Design review of a minibinder against Aciduliprofundum uridylate kinase

The target is uridylate kinase from Aciduliprofundum, or possibly one domain of it: MAVISLGGSIVCGDNIDFNYIFSFRKFLEEQSKNDKIFLVVGGGKIARDYISMASKLGMNEFLQDRIGIMASRINASLFLGNYSYPKVADNVEEAVIASGSYPVVLMGGTEPGHTTDAVSLLIAERIGERRVINMTSVGGVYDKDPRKYKDAKIIRRMSYRKAQEMFLSRDMDAGLNLPFDLVSIKIAERSKIEICIMGKSIEDLKKAMLNGECKGTIIGITND

The starting minibinder is: HDDDEISEEERASLDKRMKRLLALLLDDGDLELAGRFFRAFRRAPPRQRAAVIERYARARRAR

This is the structural model for those sequences.
């Protein structure tokens, strides 16, 4: 089984990336012959644009979160096919049940307060899977801001505690985007689920599924 | 409005208060409320961030 969180910015940056989605759909069709896949898709630019408009209209944060959930589900719908459960599952329990009959199950967001990364970890927790793969535009966690320092390097492995410390020590206005959220780290920690953060490469995803190789950052149990 | 910006000192104070409340929510085990708080704080204009902190502090006390 594989549990994959696909960052919405990969699907929809400035524009919807047809070629990437087409390639990913071919990957799902082929890989589903030998494996069960949960794919959770983020909202990307569609979510940001609609949330920005909702904010300007004076809508509260709960309603803004619900709009983001709908946007992520629209993006997830682009991956439906003959290989999948024929709808974007509404919640984790539906997704797990559907996986009994379908090799691919698509999800977006579910509840305010949970990112799509958190949804992937809730799925893994429910099915007893010990790893999730987070595909992000950043590709990993950097030791310093790569926009300021050309010698910035991806940290290959870190503990849940180190990830939490890094999150809590970052200024809100720092130039470094962290490719994880604190809720996700807490879910992963409580169930001892390893997070592989990587970029958008479908070939790297195939390697991670085949042999556990992670080209980006692993967040998990470490003896440091 | 031209008063939407806040000073560096005010921003640092708000970040410290935000991190304190977030730590409390995480210690409570209320991951849903913690996640909602953080997202609301990040989205809020700087001048509204103190109100976000107080709203979620109130929600925590009411649990």
């Amino acid at each position: 089984m594989a549990v994959i969180s696909l960052g919405g910015s990969i699907v929809c940056g400035d524009n919807i990336d047809f070629n990437y989605i087409f390639s990913f759909r071919k990957f799902l069709e082929e890989q589903s012959k030998n494996d069960k896949i949960f794919l959770v898709v983020g909202g990307g630019k569609i979510a940001r644009d609609y949330i920005s408009m909702a904010s300007k209209l004076g809508m509260n944060e709960f309603l803004q979160d619900r709009i983001g959930i709908m946007a992520s589900r629209i993006n997830a719908s682009l991956f439906l096919g003959n290989y999948s459960y024929p709808k974007v599952a509404d919640n984790v329990e539906e997704a797990v049940i559907a996986s009994g009959s379908y090799p691919v199950v698509l999800m977006g967001g579910t509840e305010p307060g949970h990112t799509t990364d958190a949804v992937s970890l809730l799925i893994a927790e429910r099915i007893g899977e010990r790893r999730v793969i987070n595909m992000t535009s950043v590709g990993g966690v950097y030791d310093k801001d790569p926009r300021k320092y050309k010698d910035a390097k991806i940290i290959r492995r870190m503990s849940y505690r180190k990830a939490q410390e890094m999150f809590l020590s970052r200024d809100m206005d720092a130039g470094l985007n962290l490719p994880f959220d604190l809720v996700s780290i807490k879910i992963a920690e409580r169930s001892k689920i390893e997070i592989c953060i990587m970029g958008k490469s479908i070939e790297d995803l195939k390697k991670a599924m085949l042999n556990g190789e992670c080209k980006g950052t692993i967040i998990g149990i470490t003896n440091d | 409005h031209d008063d939407d910006e806040i000073s560096e000192e005010e921003r640092a104070s708000l970040d410290k208060r935000m991190k304190r409340l977030l730590a409390l929510l995480l210690d409570d085990g209320d991951l849903e409320l913690a996640g909602r708080f953080f997202r609301a704080f990040r989205r809020a204009p700087p001048r509204q961030r103190a109100a976000v902190i107080e709203r979620y502090a109130r929600a925590r006390r009411a649990r």

All structures and binding changes described here are computed predictions that no measurement has confirmed.

The first variant changes the binder's glutamate 32 to leucine, in helix 2, and is predicted to improve binding. The starting design cannot be placed reliably on the target, whereas this variant settles with Leu32 against the target's loop residues Glu111, Gly113 and His114. Leucine probably suits the spot because it can cover the loop without bringing a negative charge near Glu111. The mutation is carried forward.

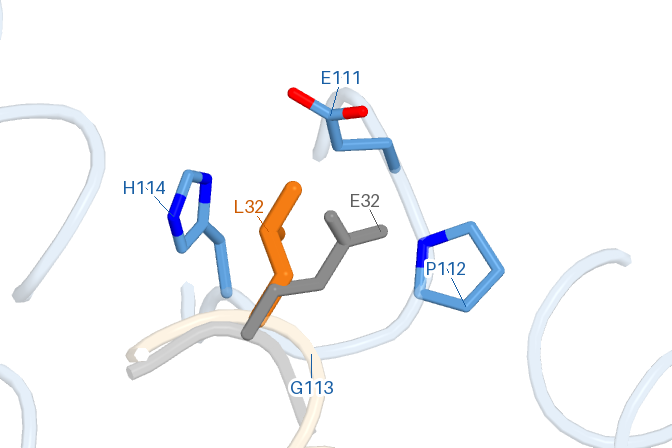
Glutamate 32 to leucine beside the target's Glu111, Pro112, Gly113 and His114, with the old side chain in gray, the new one in orange and target residues in blue. Here and below, any dashes link polar atoms that lie close in one sampled model; some don't hold up in repeat predictions, and the text doesn't count them.

Changing leucine 26 to glycine, in helix 1, is predicted to be strongly deleterious. Leu26 rests on Leu182 and Lys186 in a target helix, and with glycine the binder no longer has a dependable docking position. Glycine removes the nonpolar side chain and may also loosen helix 1. Leu26 stays.

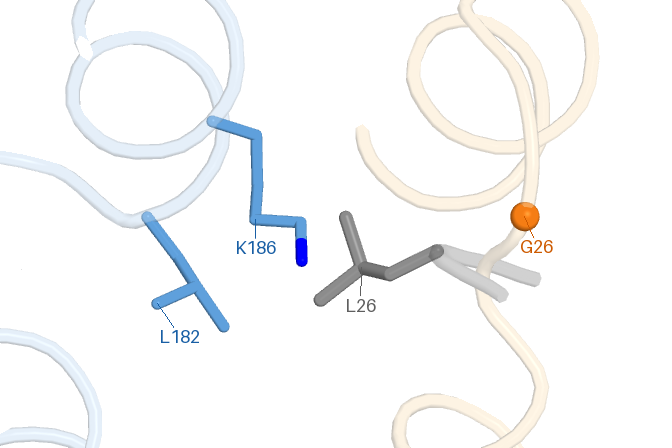
Leucine 26 to glycine, overlaid on the earlier design's pose, with the target's Leu182 and Lys186.

Mutating aspartate 15 to proline, also in helix 1, is predicted to be neutral. Both residues touch the target's Met172, and proline removes a negative charge from beside the target's Asp171 and Asp173. The binder's Phe38 also shifts from Met172 to Leu176 on the target. Relief of repulsion may be offset by proline's poor fit in a helix. The mutation is not kept.

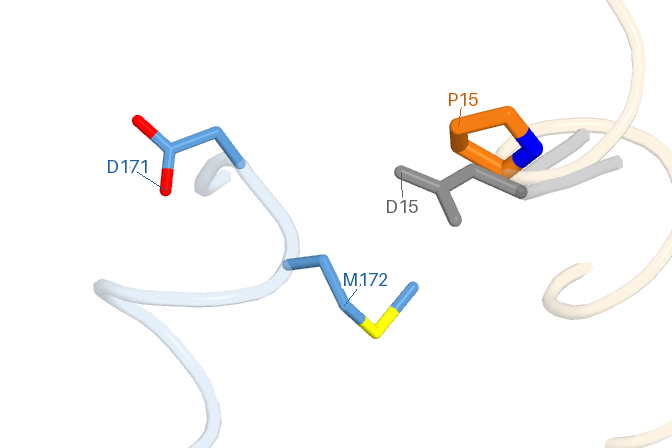
Aspartate 15 to proline, with the target's Asp171 and Met172.

With glycine 35 changed to leucine, in helix 2, predicted binding is much weaker. Gly35 only grazes the target's Gly113 and Val183, yet the leucine variant has no reliable bound arrangement. The likely reason is that the helix passes too close to the target here to admit a bulky side chain, so sparse contact need not mean spare room. Gly35 is retained.

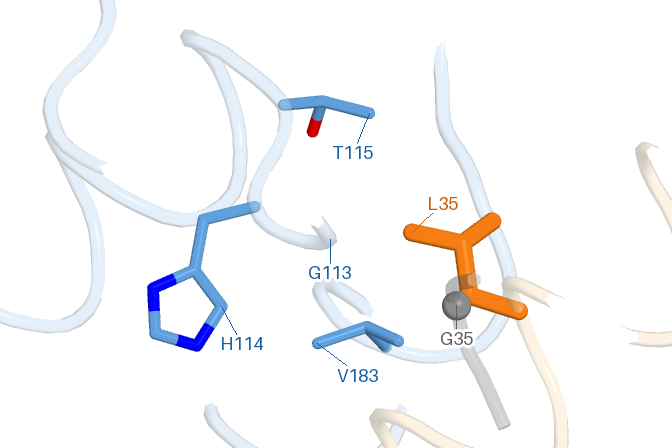
Glycine 35 to leucine, with the target's Gly113, His114, Thr115 and Val183.

The next variant combines alanine 23 to valine, in helix 1, with arginine 39 to glycine, in helix 2, and is expected to be a stronger binder. Ala23 has no consistent partner, while the larger valine reaches the target's Leu168. Gly39 gives up the arginine's salt bridge to the target's Asp65, and the binder's Arg36 and Arg43 lose their packing against the target's Gly113 and Ile51, respectively. The new hydrophobic contact may outweigh these losses, but neither mutation is tested alone, so neither can take the credit. Both are carried forward.

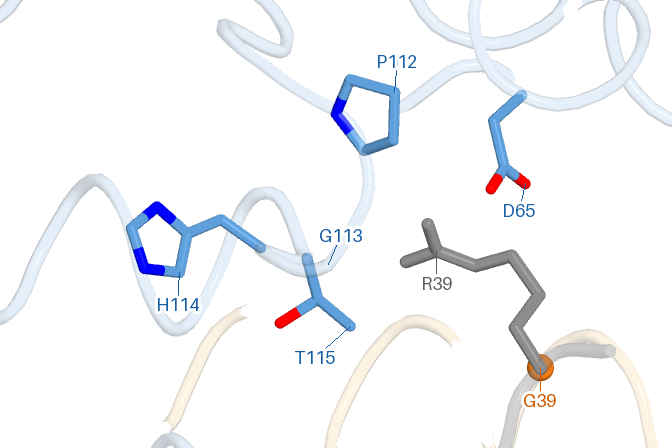
Arginine 39 to glycine, with the target's Asp65, Pro112, Gly113, His114 and Thr115.

Arginine 42 to glycine, in helix 2, leaves predicted binding about the same. Neither residue keeps a lasting contact with the target in this comparison, which fits the lack of effect. The best design so far keeps Arg42.

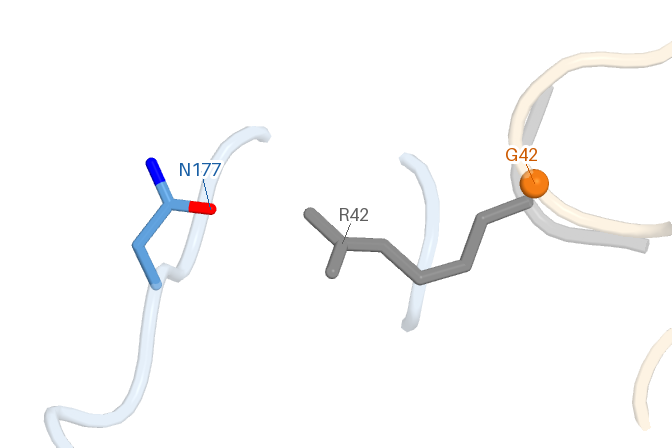
Arginine 42 to glycine, with the target's Asn177.

A variant changing methionine 18 to tyrosine, in helix 1, is predicted to bind more tightly. Met18 lies against the target's Met172 alone, whereas Tyr18 also meets the target's Phe167, suggesting that a broad aromatic ring covers this hydrophobic patch better. Nearby, the binder's Arg11 trades a salt bridge with the target's Asp173 for packing on Met172, Phe38 leaves Met172, and Asp15 no longer sits close to the target's Asp171. The binder's Arg36 and Arg42 gain contacts with the target's Gly113 and Leu176, respectively, and these shifts may contribute too. Tyr18 joins the best design so far.

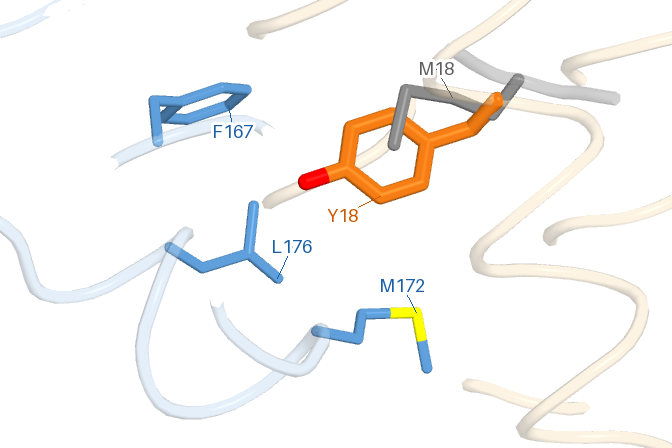
Methionine 18 to tyrosine, with the target's Phe167, Met172 and Leu176.

Mutating leucine 26 to lysine is predicted to impair binding severely. Leu26 now nestles against the target's Leu182, Val183 and Lys186, while lysine merely brushes the target's Gln164. A positive charge is probably unwelcome beside two nonpolar residues and another lysine. Together with the glycine variant, this suggests that position 26 needs hydrophobic bulk, and leucine stays.

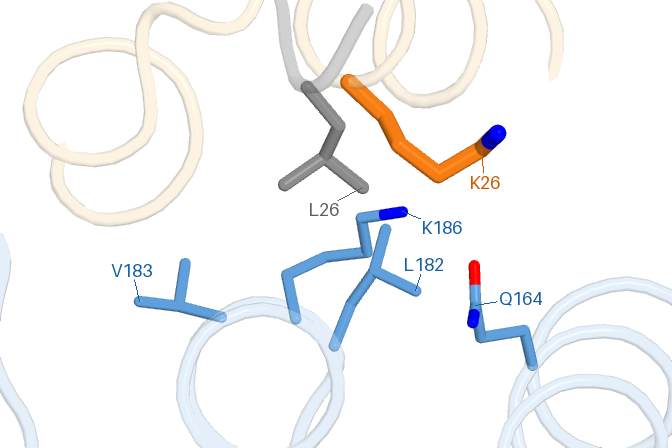
Leucine 26 to lysine, with the target's Gln164, Leu182, Val183 and Lys186.

Pairing arginine 36 to threonine with arginine 43 to phenylalanine, both in helix 2, is expected to give a much weaker binder. Arg36 lies along the target's Pro112 and Gly113 and hydrogen bonds to the Pro112 backbone, but the shorter threonine hardly reaches either. Arg43 contacts the target's Ile51 and forms a salt bridge with its Asp65, while phenylalanine only skims the target's Arg48 and Ile51. The binder's Leu32 also loses the target's Gly113 and His114, and its Tyr56 loses a hydrogen bond to the target's Glu61. This side of the interface appears to loosen, though the two mutations' shares cannot be separated. Neither is kept.

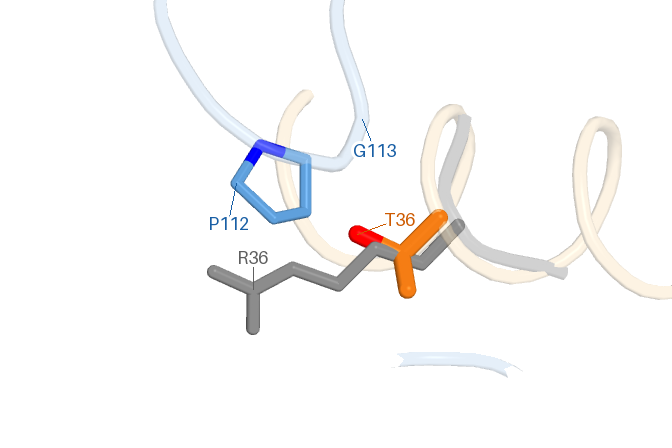
Arginine 36 to threonine, with the target's Pro112 and Gly113.

Tyrosine 18 to asparagine is predicted to be deleterious. The small polar side chain loses the target's Phe167 and makes only slight contact with its Met172. On the binder, Arg11 comes off Met172, Leu22 comes off Phe167, and Asp15 again approaches the target's Asp171. This supports the idea that a large ring helps seat helix 1 on the patch, and Tyr18 remains.

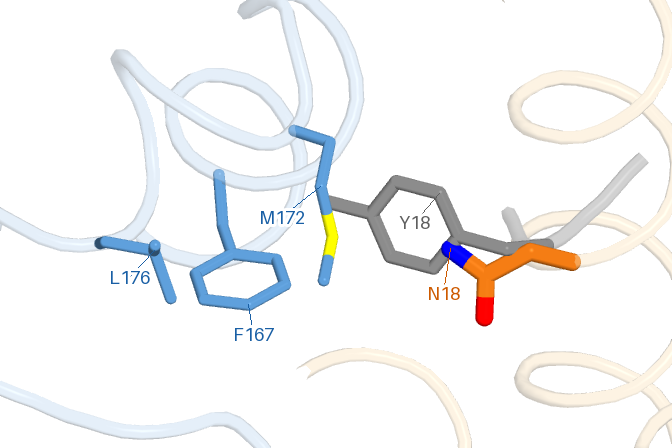
Tyrosine 18 to asparagine, with the target's Phe167, Met172 and Leu176.

Changing leucine 31 to glutamate, in helix 2, makes little difference to predicted binding. Leucine leans on the target's Lys186. Glutamate instead packs against and hydrogen bonds to the target's His114 and forms a salt bridge with its Arg190, while the binder's Tyr18 picks up the target's Leu176. The new polar interactions may only repay the lost packing and the cost of drawing a charge out of water. Leu31 is retained.

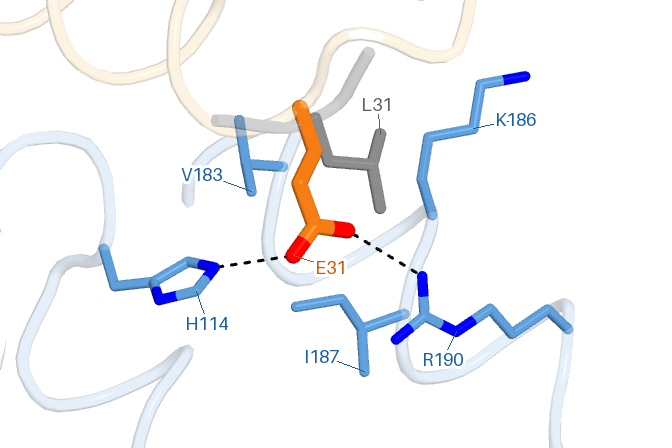
Leucine 31 to glutamate, with the target's His114, Val183, Lys186, Ile187 and Arg190.

When arginine 11 is mutated to serine, in helix 1, the design is predicted to bind more weakly. Arg11 lies against the target's Met172, which serine scarcely reaches, and the binder's Tyr18 loses its own contact with that methionine. Arginine seems useful here for its length, since it makes no salt bridge in the best design so far. Arg11 stays.

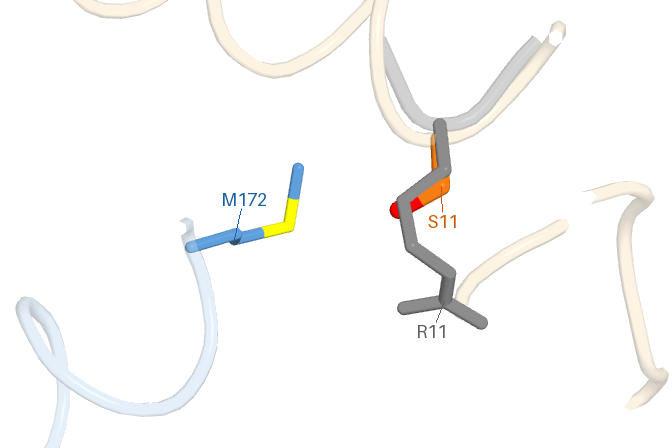
Arginine 11 to serine, with the target's Met172.

Serine 13 to arginine, in helix 1, together with phenylalanine 38 to tyrosine, in helix 2, is predicted to impair binding. Position 13 has no regular target contact in either form. At position 38 the ring keeps the target's Phe167 but exchanges Leu176 for Met172. The binder's Arg11 and Asp15 stop packing on Met172 as its Arg42 moves onto it, and Tyr18 loses Phe167. Arg11 regains its salt bridge with the target's Asp173, and Asp15 nears the like-charged Asp171. The added hydroxyl may disturb the hydrophobic cluster, but an effect of Arg13 cannot be excluded. Both mutations are dropped.

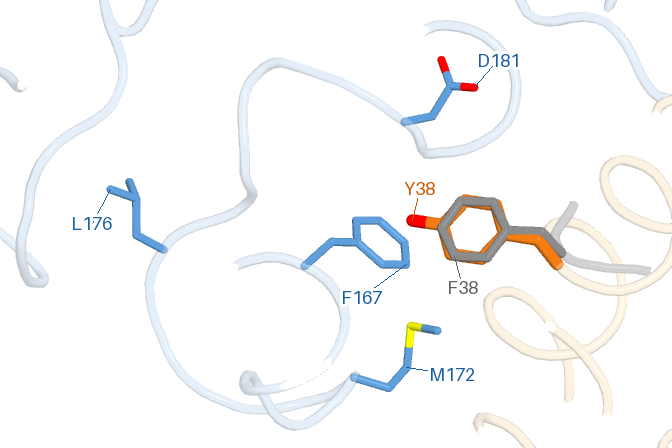
Phenylalanine 38 to tyrosine, with the target's Phe167, Met172, Leu176 and Asp181.

Arginine 43 to asparagine is predicted to be neutral. Asparagine keeps the contact with the target's Ile51 but lacks the salt bridge to its Asp65. That bridge therefore looks dispensable, and its loss alone is unlikely to explain the earlier variant with Thr36 and Phe43. The design keeps Arg43.

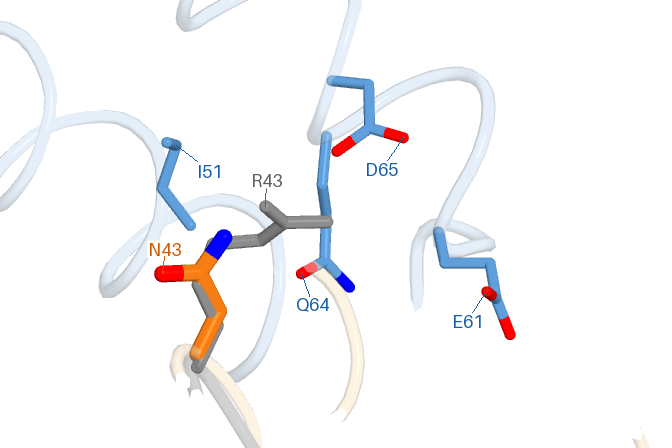
Arginine 43 to asparagine, with the target's Ile51, Glu61, Gln64 and Asp65.

With valine 23 changed to tyrosine, predicted binding is weaker. Valine sits against the target's Leu168, whereas tyrosine finds no stable partner. Alanine also misses this contact, so the site seems to suit a nonpolar side chain of moderate size. Val23 remains.

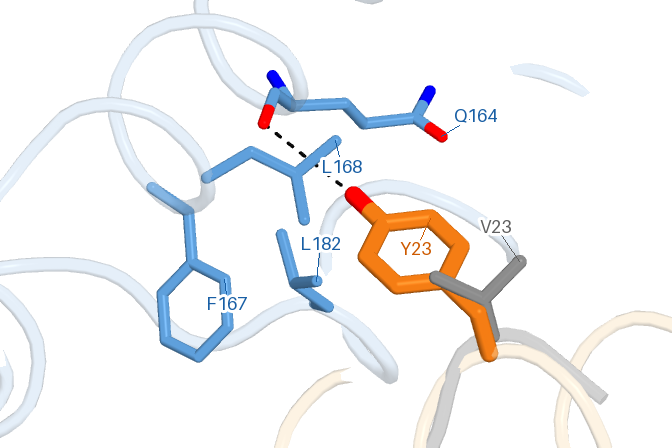
Valine 23 to tyrosine, with the target's Gln164, Phe167, Leu168 and Leu182.

Lysine 16 to arginine, in helix 1, is expected to leave binding essentially unchanged. The charge is conserved and neither side chain engages the target consistently. The mutation is not adopted.

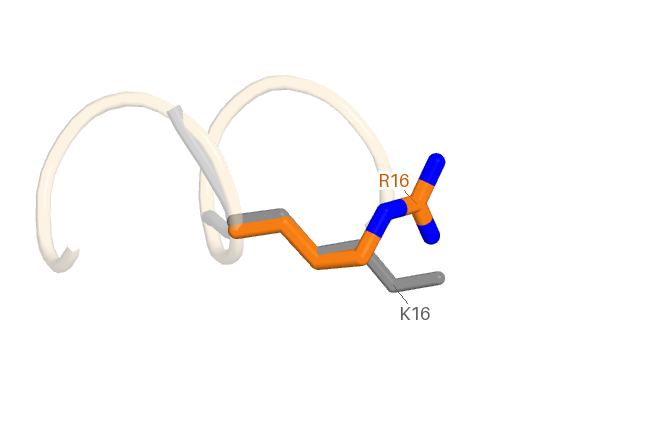
Lysine 16 to arginine, with no target residue near enough to draw.

The best design overall carries glutamate 32 to leucine, alanine 23 to valine, arginine 39 to glycine and methionine 18 to tyrosine. It is predicted to bind far more tightly than the starting design, and its interface is modelled with confidence.

Its sequence is: HDDDEISEEERASLDKRYKRLLVLLLDDGDLLLAGRFFGAFRRAPPRQRAAVIERYARARRAR

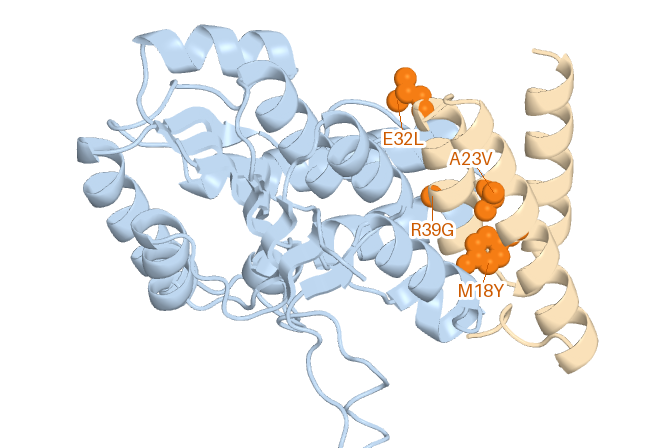
The final complex, with the target in pale blue, the binder in pale orange and side chains that differ from the start as orange spheres.

Against this target, the predictions favor well-fitted hydrophobic packing in three places. At the target's Phe167, Leu168, Met172 and Leu176, they favor an aromatic ring at binder position 18, a long side chain at 11 and a compact nonpolar one at 23, supported by Leu22, Phe38 and Phe41. The target helix bearing Leu182, Val183 and Lys186 calls for leucine at binder position 26. The target loop from Glu111 to His114 suits leucine at 32, glycine at 35 and probably arginine at 36, which reaches its backbone.

The modelled interface also includes polar contacts that no mutation tests directly: the binder's Lys19 bonds to the backbone of the target's Leu168 and Arg170, and Arg55 and Tyr56 in binder helix 3 engage the target's Glu61. Gaining a salt bridge at binder position 31 or losing one at 43 makes little predicted difference. The predictions favor avoiding glycine or lysine at 26, bulk at 35, glutamate at 32, short polar residues at 11 and 18, and a large ring at 23, as well as the pairings of Thr36 with Phe43 and Arg13 with Tyr38.